The target is a glycoside hydrolase from an unclassified Ishigurovirus, or possibly one domain of it.

Target sequence: MNPLDFMTNVKIDHHYRVGFSVILENDYECESWRDFLDTFRCEMGSLESSHKVRFNEHTETINDFEIVAPTTNVSNLYMVCSMVDNFLKNQGYMVDWGLDK

Starting binder sequence: GLGPNRGNLSPAEEAEWQRLSRLLVQQNKRYDDLEDKREALIAEGMALGDIGSPAAIEVKERLNRVVGKMRRTQRMIQRLEAMLA

Computed backbone of the complex, before any changes:
Amino acid sequence: MNPLDFMTNVKIDHHYRVGFSVILENDYECESWRDFLDTFRCEMGSLESSHKVRFNEHTETINDFEIVAPTTNVSNLYMVCSMVDNFLKNQGYMVDWGLDK
Amino acid sequence: GLGPNRGNLSPAEEAEWQRLSRLLVQQNKRYDDLEDKREALIAEGMALGDIGSPAAIEVKERLNRVVGKMRRTQRMIQRLEAMLA
Repeated sequence: MNPLDFMTNVKIDHHYRVGFSVILENDYECESWRDFLDTFRCEMGSLESSHKVRFNEHTETINDFEIVAPTTNVSNLYMVCSMVDNFLKNQGYMVDWGLDK
Repeated sequence: GLGPNRGNLSPAEEAEWQRLSRLLVQQNKRYDDLEDKREALIAEGMALGDIGSPAAIEVKERLNRVVGKMRRTQRMIQRLEAMLA
């Protein structure tokens, strides 16, 4: 199997996945983010419950995560992503995000 | 702005230029690291004999996340380069 065959032939699900990366410029910002994580997780849990989205943390880094919703829920997904963007910016974090699917 | 005429920058503007320059260096390194991860995941996927297997699906999901991170990192790099021009 060549790389193109692998990249195109593995099944995909019927969900949209929006990836977020929190930009941490130095050790102080990394420590600040680590201290904030419990608060962030509580907020994300509230959004999962309210808006039928799933919040997934990446296992390799603490500043990368994704928000996932079925393709039938795309309008709620973008609304939640905007709320998360605003929430993080109001806490003083620089964040980049976009559709990964 | 932060254009080529840097002799007219205030100390605050110069500090911002230096901050953005350091961030650009950081983002380029992140992109290079992600590219290495992408190559490793493609190699892992090619070693699997069954593209429908749970293992192949898992590798593809990880690959999709890395490619998405690369796209976002590249956009940030382009944005920083424009700001520093």

All structures and binding effects described here are computed, and only experiment could confirm them.

## Position 60

The first candidate changes lysine 60 to phenylalanine in the binder's second helix. In the starting design, the initial incumbent, this lysine hydrogen-bonds to the target's Met7 backbone and touches Val10. Predicted affinity is much lower, and no reliable complex emerges. In this sequence context, the ring may be unable to compensate for the lost hydrogen bond.

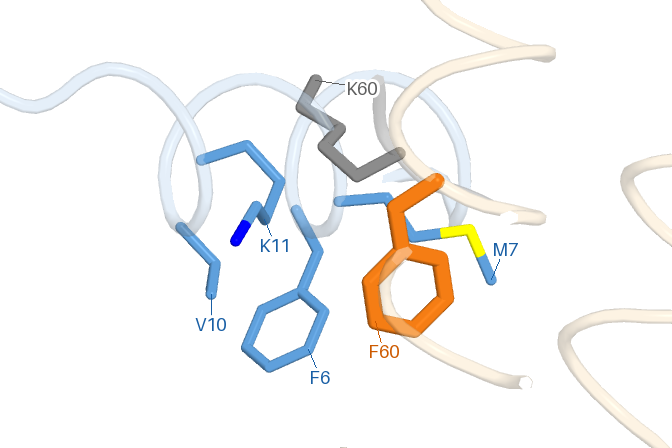
Lysine 60 to phenylalanine near target Phe6, Met7, Val10 and Lys11, with the old side chain gray, the new one orange and target residues blue. The close-ups each come from a single predicted structure, whose polar contacts are dashed; the text goes by what most predictions agree on, which may be fewer bonds.

## Positions 30, 42, 46 and 72

This candidate combines arginine 30 to isoleucine, isoleucine 42 to alanine, methionine 46 to phenylalanine and arginine 72 to glutamate. The arginines both hydrogen-bond to target Ser21 and pair with Asp64 and Asp100, respectively, while the other two residues touch target Pro3. The combination is predicted to be severely damaging, leaving the binder's placement uncertain. Removing positive charge from an acidic surface is a plausible cause, although no change is isolated.

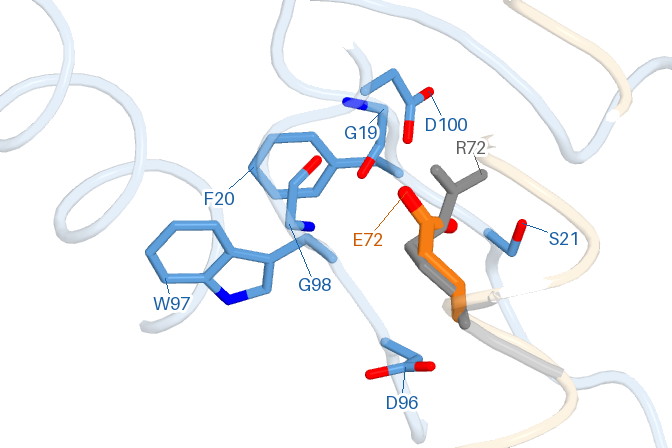
Arginine 72 to glutamate, overlaid on the earlier pose near target Ser21, Asp96, Trp97 and Asp100.

## Position 26

In the first helix, glutamine 26 to phenylalanine replaces a hydrogen bond partner of the target's Leu24 backbone. The candidate is expected to be a weaker binder. Its docking is unresolved, but a ring cannot reproduce the amide's bond, which probably matters here.

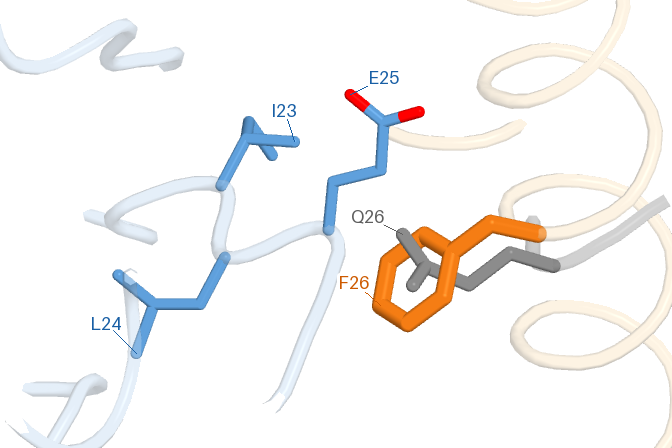
Glutamine 26 to phenylalanine beside target Ile23, Leu24 and Glu25.

## Position 27

The neighboring change, glutamine 27 to glutamate, affects a residue that only grazes target Ile23. Predicted affinity falls sharply, and the complex is poorly defined. Added negative charge may be unwelcome near an acidic target, but so faint a contact does not explain the loss.

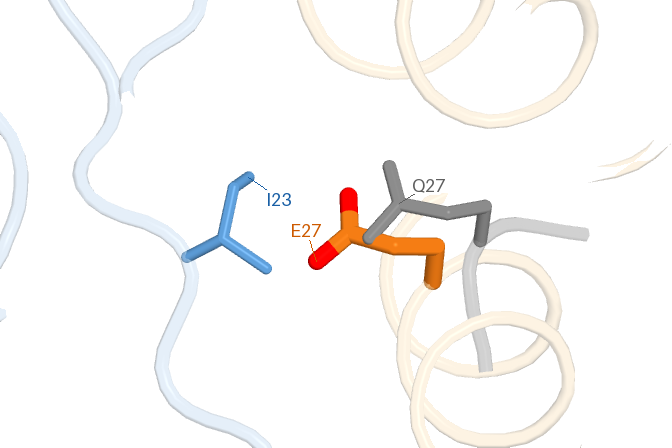
Glutamine 27 to glutamate near target Ile23.

## Position 51

Isoleucine 51 to valine shortens a residue in the binder's connecting loop that rests against target Met1 and Asn9. The change is predicted to be tolerated, with no clear gain, so the incumbent stays. Valine keeps the Met1 contact and loses Asn9, suggesting that the latter contributes little.

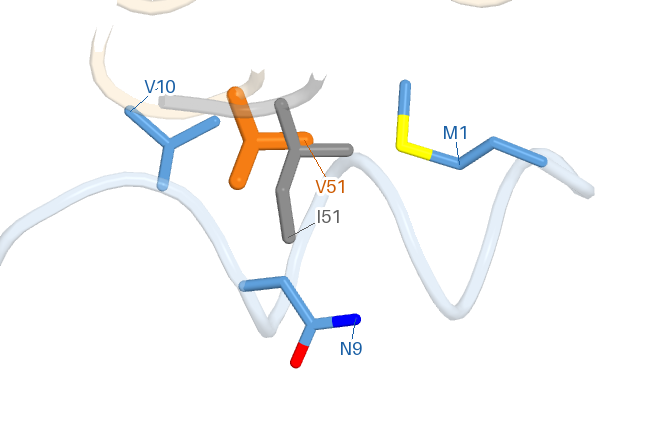
Isoleucine 51 to valine near target Met1, Asn9 and Val10.

## Position 38

Arginine 38 to valine alters a first-helix residue in marginal contact with target Met7. A much weaker binder is expected, with no dependable binding geometry. The contacts offer little explanation, though valine removes positive charge and generally suits helices less well.

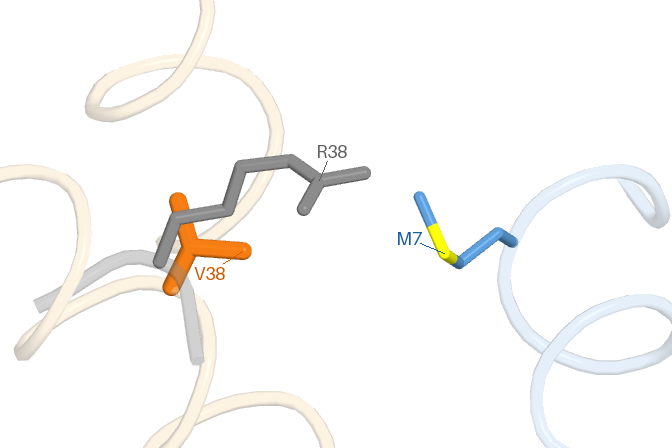
Arginine 38 to valine near target Met7.

## Position 72

Arginine 72 to glutamine acts on the second helix, where the arginine lies against target Gly19, Asp96 and Trp97, hydrogen-bonds to Ser21 and forms a salt bridge with Asp100. The change is predicted to be highly damaging, and the binder cannot be placed reliably. Glutamine remains polar, so arginine's reach and charge are probably what this site needs.

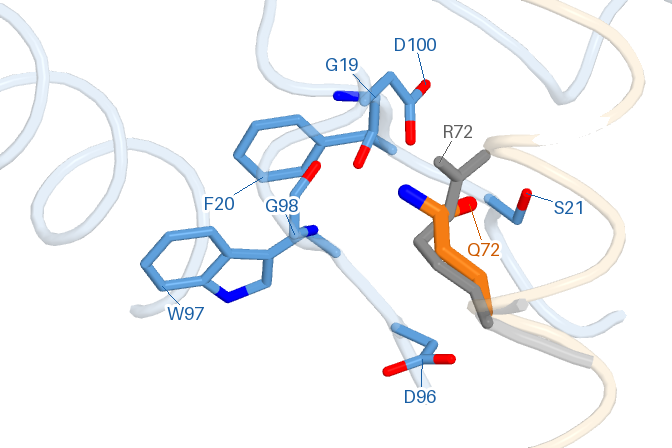
Arginine 72 to glutamine, overlaid on the earlier pose near target Gly19, Ser21, Trp97 and Asp100.

## Positions 27, 48, 65 and 69

Here glutamine 27 to methionine accompanies leucine 48 to methionine, arginine 65 to valine and lysine 69 to arginine. Gln27 brushes target Ile23, and Leu48 has no lasting contact. Arg65 pairs with target Glu66 near Arg17, Lys69 pairs with Asp64, and both touch His58. Predicted affinity is far lower, without a settled complex. Losing the Glu66 salt bridge or enlarging residue 69 could contribute, but their effects cannot be separated.

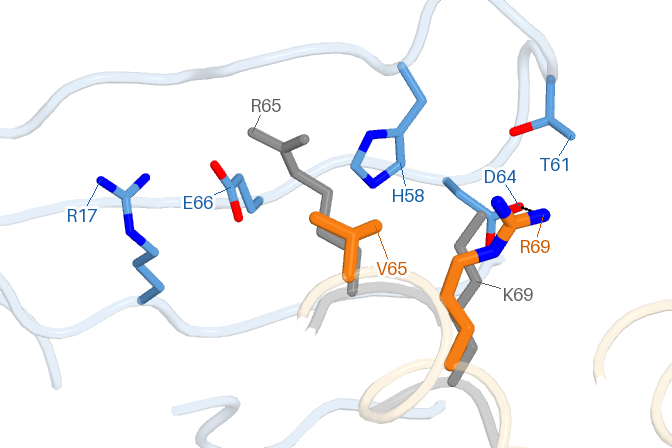
Lysine 69 to arginine and arginine 65 to valine near target His58, Asp64 and Glu66.

## Position 59

Valine 59 to glutamate replaces a second-helix residue nestled against target Phe6. This candidate is expected to bind far more weakly, and its orientation is undetermined. A carboxylate is costly to shield from water and probably suits this hydrophobic contact poorly.

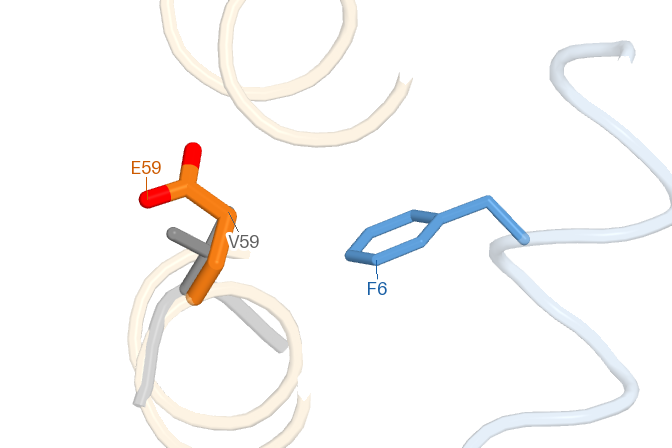
Valine 59 to glutamate, overlaid on the earlier pose beside target Phe6.

## Position 63

One helical turn further on, leucine 63 to glutamate alters another partner of target Phe6. Predicted affinity drops steeply, and no credible arrangement is found. Besides giving up nonpolar contact, the change may bring negative charge too close to the target's Asp5.

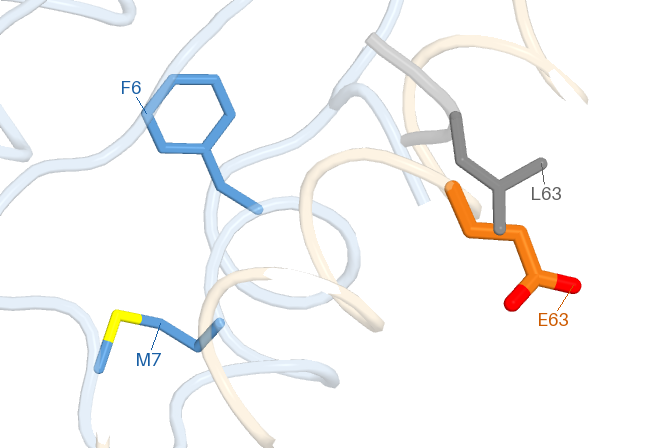
Leucine 63 to glutamate near target Phe6 and Met7.

## Positions 23, 26, 62 and 63

This candidate joins leucine 23 to arginine, glutamine 26 to arginine, arginine 62 to glutamate and leucine 63 to glutamine. Leu23 skims target Ile23, Glu25 and Met94, and Gln26 bonds to the target's Leu24 backbone. Arg62 lightly contacts target Glu60, while Leu63 meets Phe6. The set is predicted to be strongly damaging and yields no trustworthy structure. Repulsion from Glu60 and loss of the glutamine's bond are possible contributors, neither tested separately here.

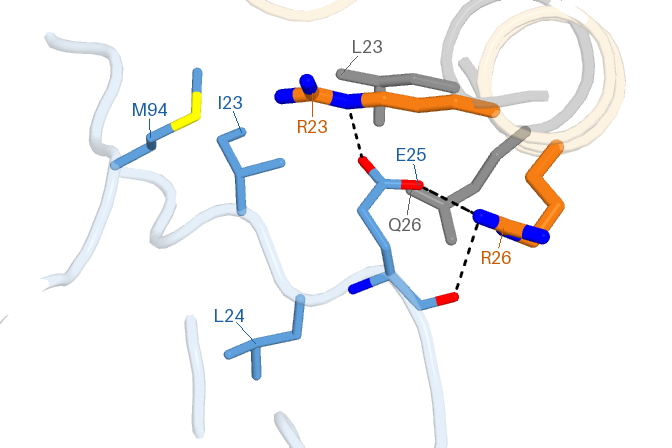
Leucine 23 to arginine and glutamine 26 to arginine near target Ile23, Leu24, Glu25 and Met94.

## Position 69

Lysine 69 to serine shortens a second-helix side chain that hydrogen-bonds to target His58 and forms a salt bridge with Asp64. The candidate is expected to be a much stronger binder and becomes the incumbent. Serine hydrogen-bonds to Asp64, and binder Gln26, Arg30 and Val66 gain contacts with target Glu25, Asn63 and Glu60, respectively. The small side chain may let both helices settle closer, outweighing the lost charge pair.

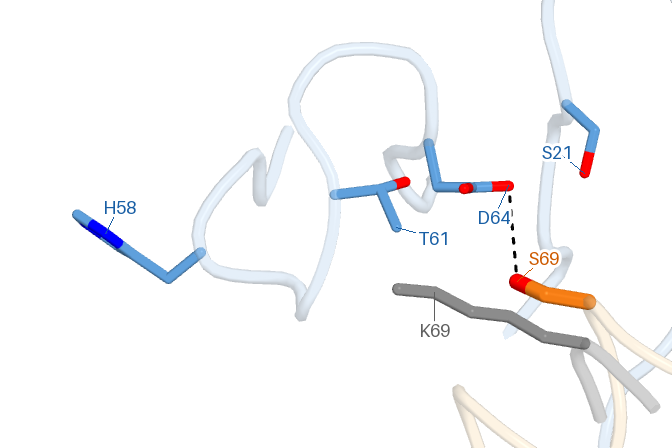
Lysine 69 to serine near target Ser21, His58, Thr61 and Asp64.

## Positions 23, 26, 68 and 75

The next changes are leucine 23 to tyrosine, glutamine 26 to arginine, glycine 68 to histidine and arginine 75 to tyrosine. In the incumbent, Leu23 touches target Ile23 and Glu25, and Gln26 bonds to the Glu25 backbone. Gly68 just reaches target Asp100, and Arg75 pairs with Asp96. Predicted affinity is greatly reduced, and the docking becomes uncertain. Added bulk and a lost salt bridge may both be responsible.

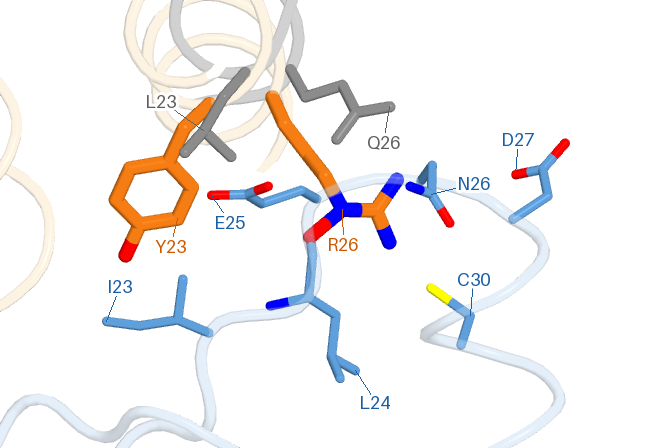
Glutamine 26 to arginine and leucine 23 to tyrosine near target Ile23, Leu24 and Glu25.

## Position 61

Glutamate 61 to arginine reverses a second-helix charge that pairs with target Arg17 in the incumbent. The change is predicted to be advantageous and is carried forward with Ser69. The arginine lies against target Asp13 and forms a salt bridge with it, which apparently outweighs its proximity to the like-charged Arg17.

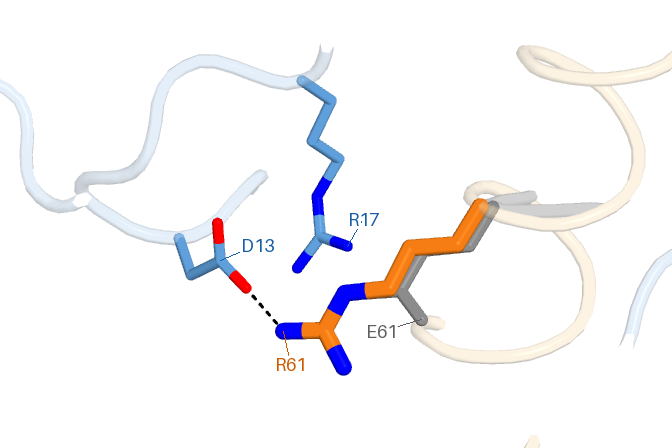
Glutamate 61 to arginine near target Asp13 and Arg17.

## Positions 37, 60, 63 and 64

This candidate introduces lysine 37 to arginine, lysine 60 to phenylalanine, leucine 63 to arginine and asparagine 64 to glutamine. Lys37 grazes target Glu60 and Thr61, while Lys60 bonds to the Met7 backbone and touches Val10 and Ile12. Leu63 contacts target Phe6, and Asn64 meets Lys101. Predicted affinity is higher, and all four changes enter the incumbent.

Arg37 hydrogen-bonds to the target's Glu60 backbone, and Gln64 retains the Lys101 contact. Phe60 sits among target Leu4, Met7, Thr8, Asn9 and Ile12, while Arg63 bonds to the Leu4 backbone and pairs with Asp5. Binder Ile51 exchanges target Met1 and Asn9 for Pro3, suggesting a rearranged N-terminal segment. That may explain why Phe60, predicted to be damaging alone in the starting design, is accommodated here, although no single change can be credited.

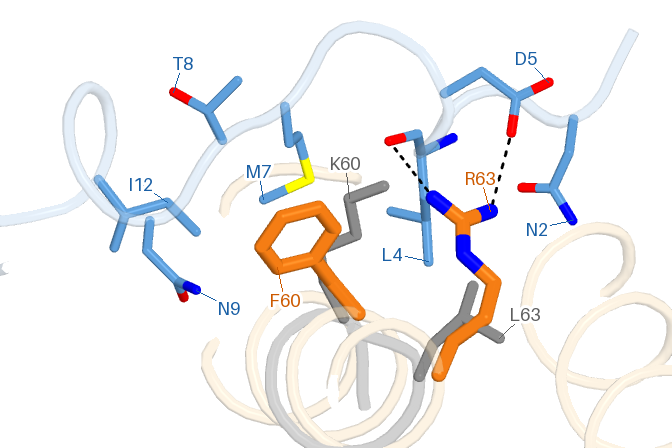
Lysine 60 to phenylalanine and leucine 63 to arginine near target Leu4, Asp5, Met7 and Ile12.

## Position 56

Alanine 56 to tyrosine enlarges a second-helix residue that brushes target Leu4. A far weaker binder is expected. The tyrosine reaches target Leu4 and Thr8, but binder Phe60 loses Leu4 and Met7, and Ile51 loses Pro3. The new ring seems to displace more useful packing than it supplies.

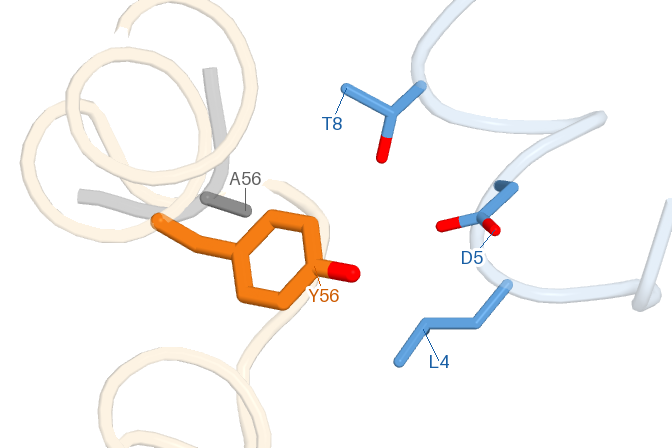
Alanine 56 to tyrosine near target Leu4, Asp5 and Thr8.

## Position 27 with asparagine

Glutamine 27 to asparagine trims a side chain that remains at the edge of target Ile23. The change is predicted to be very damaging. Asparagine makes no persistent contact, binder Gln26 and Arg30 lose their bonds to target Leu24 and Ser21, and Phe60 loses Leu4. Gln27 may support the first helix's shape or placement indirectly.

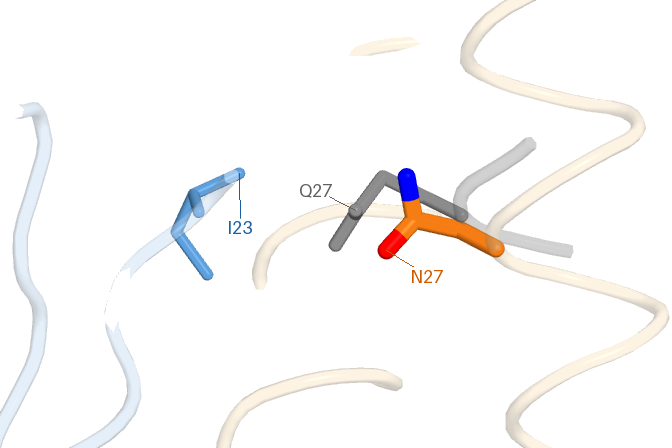
Glutamine 27 to asparagine near target Ile23.

## What the predictions favor

The best design is the last incumbent, carrying Arg37, Phe60, Arg61, Arg63, Gln64 and Ser69. Its interface is confidently modelled, and its predicted affinity is far higher than that of the starting design.

Final binder sequence: GLGPNRGNLSPAEEAEWQRLSRLLVQQNKRYDDLEDRREALIAEGMALGDIGSPAAIEVFRRRQRVVGSMRRTQRMIQRLEAMLA

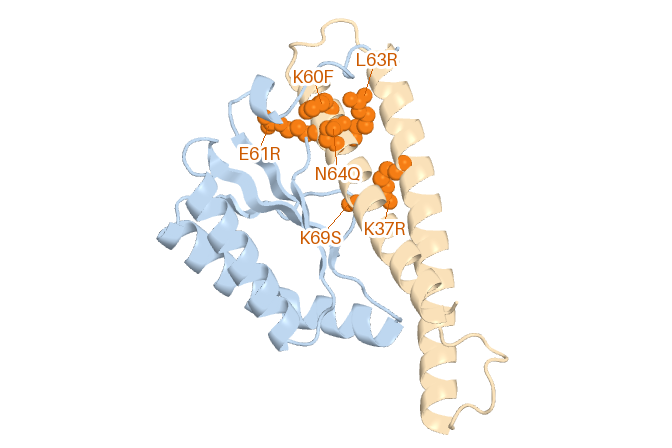
The final complex, with the target pale blue, the binder pale orange and side chains that differ from the start as orange spheres.

The predictions favor arginines facing the target's acidic residues. Binder Arg72 appears central, spanning target Gly19, Ser21, Trp97 and Asp100. Binder Arg30 pairs with target Asp64, Arg61 with Asp13, Arg63 with Asp5, Arg65 with Glu60 and Glu66, and Arg75 with Asp96. Position 69 is the exception, where a small hydrogen-bonding serine is preferred to lysine.

Against the target's N-terminal segment, the modelled interface favors nonpolar residues at binder positions 51 and 59, a small residue at 56, and phenylalanine at 60 in the company of its accompanying changes. Glutamine is best retained at 26 and 27. The predictions argue against glutamate at 27, 59 or 63, replacing the arginines at 38 or 72, and adding bulk that disrupts neighboring contacts.